Target, a STAS/SEC14 domain-containing protein from Sphingobium: MLDYTFDPASGRLHMRYTDFWSIHDALRAQTIFQDALRVATGSGAAFTLLDDLREWGPQAQEVVELNKQFVTLCRKAPISRNAMVIPRALLRIQIHRTLDGMENCRVFETFEEADEWLGEVESSF

Starting design, a helical minibinder of 80 residues: MTPKEQLQDIFDRLVKYYSLAKNNPKIIKYEEMAVDYRDKAKDILDASESEEADREARKYIKKAYKYVEKQEKEIERVSQ

Predicted structure:
């Protein structure tokens, strides 16, 4: 499952990833992701993205292929920093192949590290 | 089995217990060690296709398998 919250005070979009996804779940997640970006962009300024993978795991290859759309969507959005929280090394292997070439995106093992990094630019909003 | 096939085998064996390992620090630590050695072998193989690279990568693959086996033993032990 994918869900999100947007905090207009900080300018942070928090995306939460859970469960093992079917193809149907992955396609629905694309719709949810687009809606989240619309909500965050509606504030009229750049925003930060927290991709929270703490409760997520390795996905089937067809879902990994579908999830490449998230990278395309992120490149078009005014995201100042995108932090991914991935505590498990095994999931980082699968995710790194998708993220190749995204310079505004960093992977962190802990929420605290990601929170600090995003906070650096949020203080200037 | 080729070194590249062994890298995939290591990944698949670790994935098998992903959800089970979540709440066991020792099993998570073995996963981390196996992934670290797997990644070292992958870096060597990505940089070169030589016989020397294969030989060096296989040393790290052996270490990665050591931790895969330790993890599987610990899973078996706690699952009794």
């Amino acid at each position: 499952m994918l869900d999100y919250t947007f905090d207009p005070a900080s300018g942070r979009l928090h995306m939460r990833y859970t469960d093992f996804w079917s193809i149907h779940d992955a396609l629905r997640a694309q719709t949810i992701f687009q809606d989240a970006l619309r909500v965050a962009t509606g504030s009229g300024a750049a925003f930060t993205l927290l991709d929270d993978l703490r409760e997520w795991g390795p996905q089937a290859q067809e879902v990994v292929e579908l999830n490449k759309q998230f990278v395309t969507l992120c490149r078009k959005a005014p995201i100042s920093r995108n932090a991914m929280v991935i505590p498990r090394a095994l999931l980082r292997i699968q995710i790194h192949r998708t993220l190749d070439g995204m310079e505004n995106c960093r992977v962190f093992e802990t929420f605290e590290e990601a929170d600090e990094w995003l906070g650096e630019v949020e203080s200037s909003f | 089995m080729t070194p590249k096939e062994q890298l995939q085998d290591i990944f698949d064996r670790l994935v098998k217990y992903y959800s089970l390992a979540k709440n066991n620090p020792k099993i998570i630590k073995y996963e981390e060690m196996a992934v670290d050695y797997r990644d070292k072998a992958k870096d060597i193989l990505d940089a070169s296709e030589s016989e020397e690279a294969d030989r060096e990568a296989r040393k790290y693959i052996k270490k990665a398998y050591k931790y895969v086996e330790k993890q599987e033993k610990e899973i078996e032990r706690v699952s009794q």

The site on the target combined loop residues Glu55, Trp56, Gly57, Pro58 and Arg88 with helical residues Ala89, Leu90, Leu91, Ile93, Gln94 and Arg97, a mixture of nonpolar surface and polar or charged groups. All structures and binding effects here were computed and would need testing at the bench. Each candidate was built from, and compared with, the best design up to that point, called the reference.

## Candidate 1: F11K and Y18F

The paired replacements F11K and Y18F, in binder helix 1, were disfavored by the calculation. One exchanged an aromatic ring for a positive charge, and the other removed a hydroxyl. Neither this candidate nor the starting design could be placed reliably on the target, so contacts could not explain the result or divide the blame.

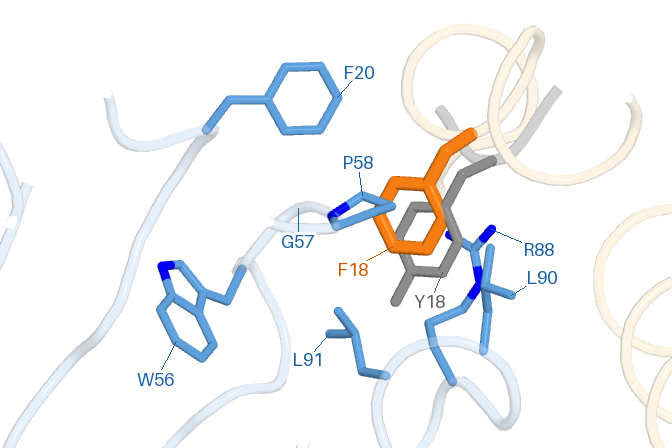
Y18F, with the old side chain in gray, the new one in orange and target residues including Trp56, Pro58, Arg88 and Leu90 in blue. In every panel, a dashed line is a polar contact in that particular model; the text follows the consensus of the predictions, so the two can differ.

## Candidate 2: V15E and V35L

With V15E in helix 1 and V35L in helix 2, predicted affinity decreased. One valine became an acid and the other a longer hydrophobic residue. The binding geometry remained uncertain, and the two effects could not be separated.

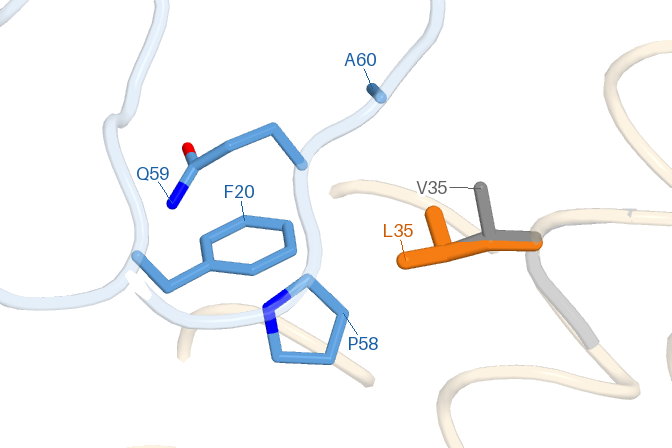
V35L near target Phe20, Pro58, Gln59 and Ala60, with the old binder superposed on the new pose.

## Candidate 3: A53S

A53S, in helix 3, left predicted affinity essentially unchanged. Adding a hydroxyl to this small side chain did not resolve how the binder sat, and the replacement was not kept.

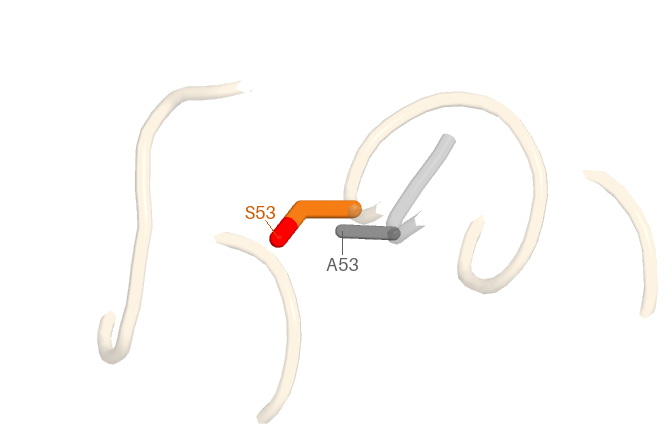
A53S, with no target residue near enough to be shown.

## Candidate 4: V35Y

V35Y underperformed in silico. A bulky aromatic side chain may have been harder to accommodate on helix 2 than valine, but there was no dependable complex in which to check that. The starting design remained the reference.

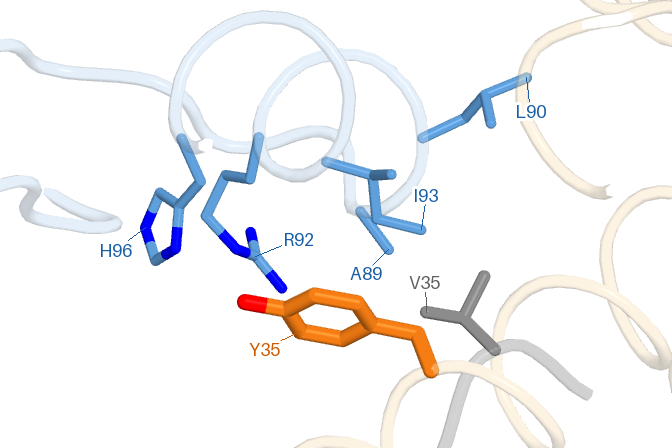
V35Y beside target Ala89, Leu90, Arg92, Ile93 and His96.

## Candidate 5: R38Y

R38Y, in helix 2, was strongly favored by the calculation. The binder now adopted a well-defined position, with its Tyr38 resting against target Ile93. An aromatic ring plausibly covered that nonpolar side chain better than arginine could, and removing a positive charge may also have eased repulsion from target Arg97. This candidate became the reference.

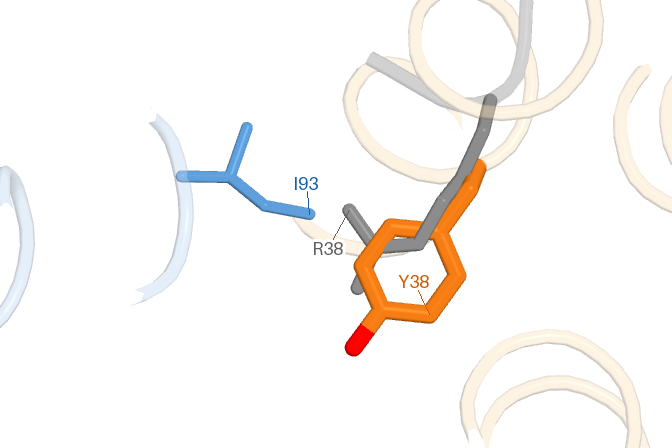
R38Y next to target Ile93.

## Candidate 6: V15A

V15A, in helix 1, increased predicted affinity. Binder Val15 had touched target Pro58 and Leu90, whereas alanine reached only Pro58. Nearby, binder Phe11 gained contacts with target Pro58 and Gln94, although binder Tyr18 lost its hydrogen bond to the backbone of target Trp56. The smaller side chain may have let the helix settle so that Phe11 fitted more snugly. V15A was carried forward alongside R38Y.

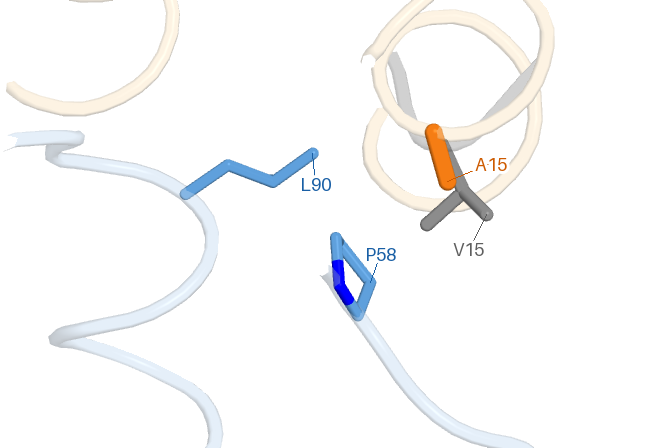
V15A with target Pro58 and Leu90.

## Candidate 7: F11D and I28L

Combining F11D in helix 1 with I28L in helix 2 sharply decreased predicted affinity. In the reference, binder Phe11 lay against target Pro58, Leu90, Ile93 and Gln94, while binder Ile28 met target Arg88. The candidate had no reliable placement. Putting a short, charged aspartate on a largely nonpolar patch seemed the likelier cause, though the pair did not isolate it.

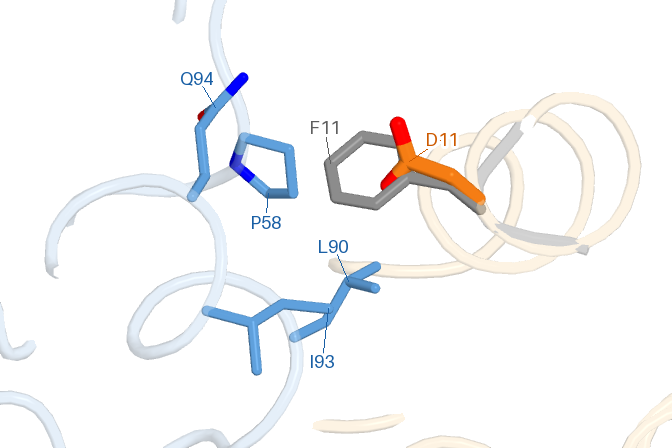
F11D, overlaid on the earlier design's pose, with target Pro58, Leu90, Ile93 and Gln94.

## Candidate 8: Y38V

Y38V underperformed by a wide margin in silico. Valine only grazed target Ile93, where the tyrosine had made solid contact, and the return of the hydrogen bond from binder Tyr18 to target Trp56 did not compensate. Hydrophobic character alone was apparently insufficient at position 38, where the side chain also needed reach.

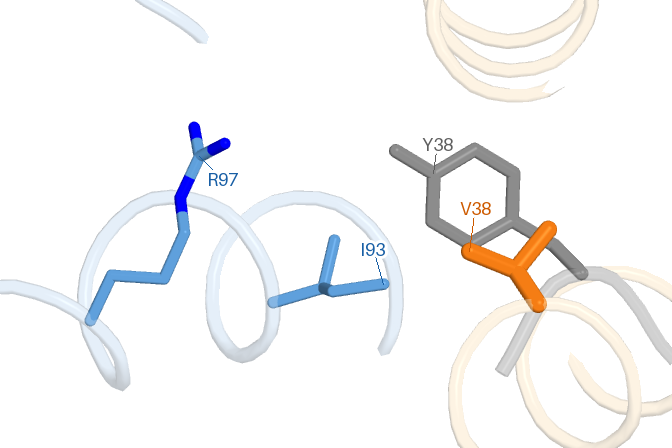
Y38V near target Ile93 and Arg97.

## Candidate 9: E31L and D39M

Together, E31L and D39M in helix 2 were heavily disfavored by the calculation. Binder Glu31 had formed a salt bridge with target Arg88, hydrogen-bonded to the Ala89 backbone and leaned on Leu90. Binder Asp39 had merely brushed target Ile93. With both acids replaced by nonpolar residues, the binding mode became uncertain. Glu31 had more to lose, but D39M could also have contributed.

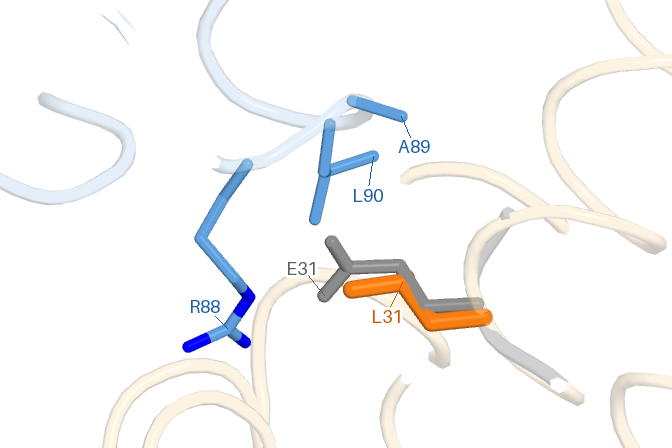
E31L, superposed on the earlier design's pose, with target Arg88, Ala89 and Leu90.

## Candidate 10: E31K

With E31K alone, predicted affinity fell steeply, and the complex was no longer well defined. Lysine could not accept glutamate's hydrogen bond from the backbone of target Ala89, and it would bring a positive charge toward Arg88. Both candidates that altered position 31 were thus consistent with a need for the carboxylate.

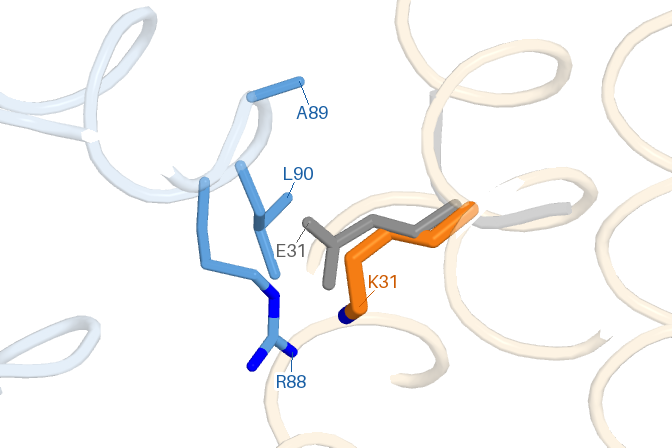
E31K beside target Arg88, Ala89 and Leu90, with the variant placed in the earlier design's pose.

## Candidate 11: Y18V

The calculation strongly disfavored Y18V, in helix 1. Binder Tyr18 had spanned target Gly57, Pro58, Arg88 and Leu90, with its backbone hydrogen-bonded to Arg88. The valine variant could not be positioned with confidence, probably because so short a side chain could not bridge the two segments of the site.

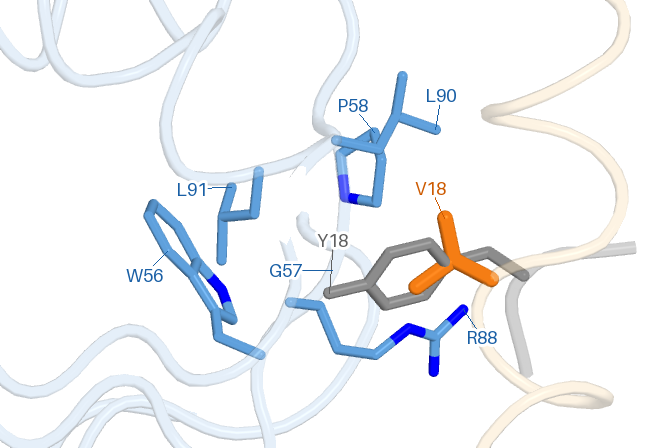
Y18V, overlaid on the earlier design's pose, among target residues including Gly57, Pro58, Arg88 and Leu90.

## Candidate 12: L14F

L14F, also in helix 1, produced a large decrease in predicted affinity. Binder Leu14 had nestled against target Leu90, but with phenylalanine no trustworthy arrangement emerged. Since both side chains are nonpolar, the likely problem was shape, with a larger, rigid ring crowding a space that suited leucine.

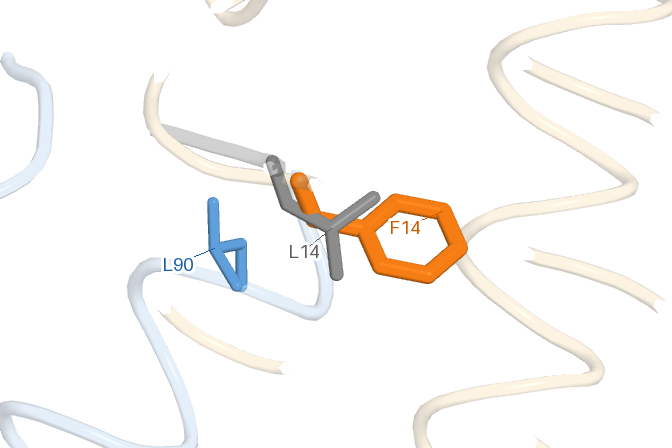
L14F next to target Leu90.

## Candidate 13: Y18E

Y18E greatly underperformed the reference in silico and left the binder's placement unresolved. Although target Arg88 offered a possible partner for an acid, glutamate lacked the broad ring that had covered the surface around Gly57, Pro58 and Leu90. As with valine, the loss of aromatic packing was a reasonable explanation.

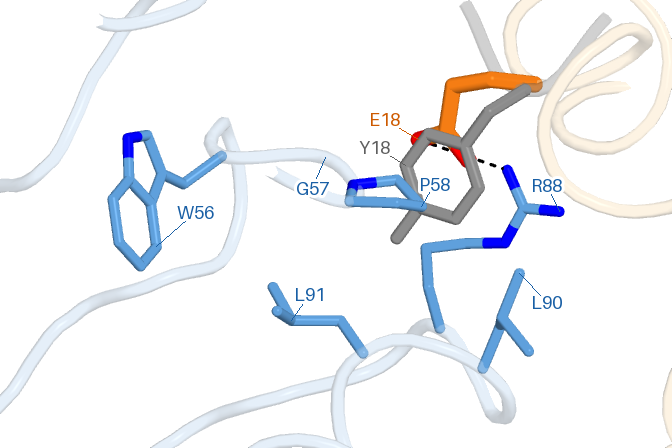
Y18E with target residues including Trp56, Pro58, Arg88 and Leu90.

## Candidate 14: E32N

Predicted affinity decreased with E32N, in helix 2. Old and new side chains alike made only marginal contact with target Ala89, and binder Tyr18 even regained its hydrogen bond to the backbone of target Trp56. The contacts did not account for this result.

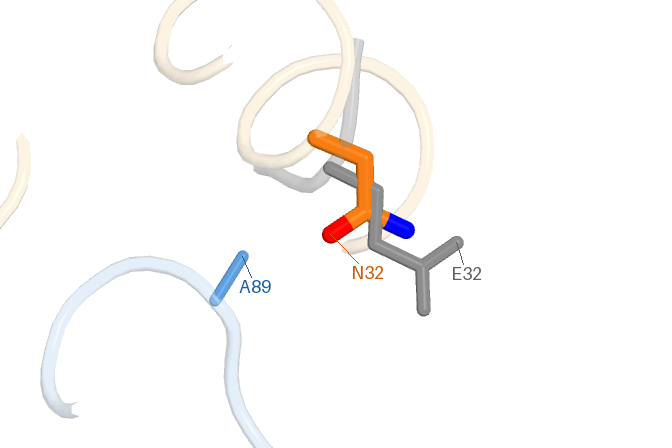
E32N near target Ala89.

## Candidate 15: F11L

F11L was disfavored by a large margin in the calculation. Leucine kept the position nonpolar, yet the binder lost its defined orientation. The phenylalanine ring was probably needed to reach across target Pro58, Leu90, Ile93 and Gln94 at once. The reference still carried only V15A and R38Y.

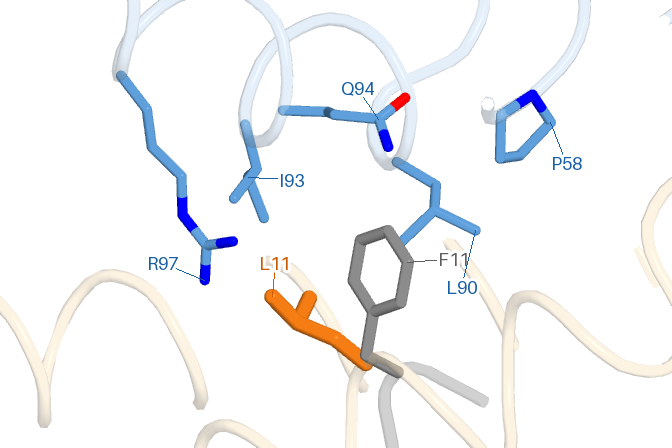
F11L with target Pro58, Leu90, Ile93, Gln94 and Arg97.

## Candidate 16: I28L and K42E

I28L and K42E, both in helix 2, together outperformed the reference in silico. Binder Leu28 preserved the contact that isoleucine had made with target Arg88. Binder Lys42 had lain against target Arg97, whereas Glu42 scarcely reached it, and binder Tyr38 gained a hydrogen bond to that arginine. Removing a like charge may have let Arg97 settle beside the tyrosine, although neither replacement was tested alone. Leucine's acceptance here also pointed to F11D as the main liability in candidate 7. Both replacements were kept.

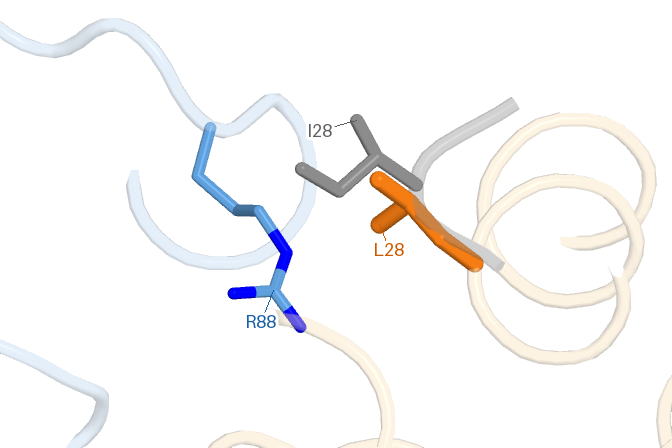
I28L beside target Arg88.

## The best design

Candidate 16, carrying V15A, I28L, R38Y and K42E, ranked highest overall. It far outperformed the starting design in silico and had a confidently modelled interface.

Its sequence: MTPKEQLQDIFDRLAKYYSLAKNNPKILKYEEMAVDYYDKAEDILDASESEEADREARKYIKKAYKYVEKQEKEIERVSQ

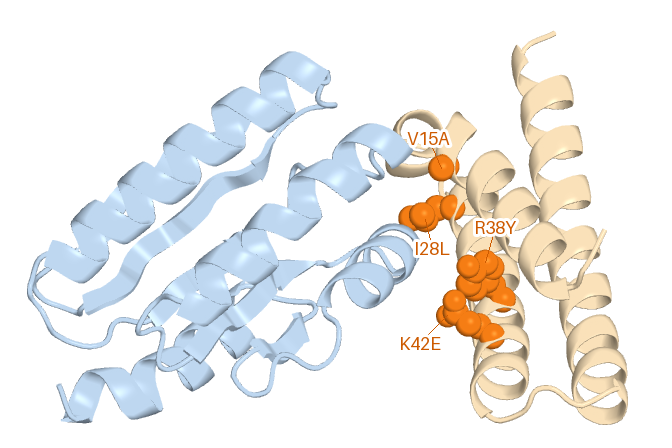
The whole final complex, with the target in pale blue, the binder in pale orange and side chains that differ from the start as orange spheres.

## What this target wants from a binder

The predictions favored two helices covering target Pro58, Leu90 and Ile93 with well-sized hydrophobic side chains. On binder helix 1, that meant aromatic rings at Phe11 and Tyr18, leucine at position 14 and a small alanine at 15. On helix 2, it meant compact Val35 against target Ala89, Leu90 and Ile93, and Tyr38, the source of the one large gain, reaching Ile93 and hydrogen-bonding to Arg97.

Around this core, the calculation favored complementary charge, most clearly binder Glu31 opposite target Arg88, which binder Leu28 also contacted. Binder Lys22 formed a salt bridge with target Glu55, although its contribution was never tested. The hydrogen bond to the backbone of target Trp56 was a poor guide, since it appeared in both favored and disfavored designs.

By these predictions, the things to avoid in the binder were smaller or charged side chains in place of the rings at 11, 18 and 38, aromatic bulk at 14 or 35, and positive charge facing the target's arginines at 31, 38 and possibly 42.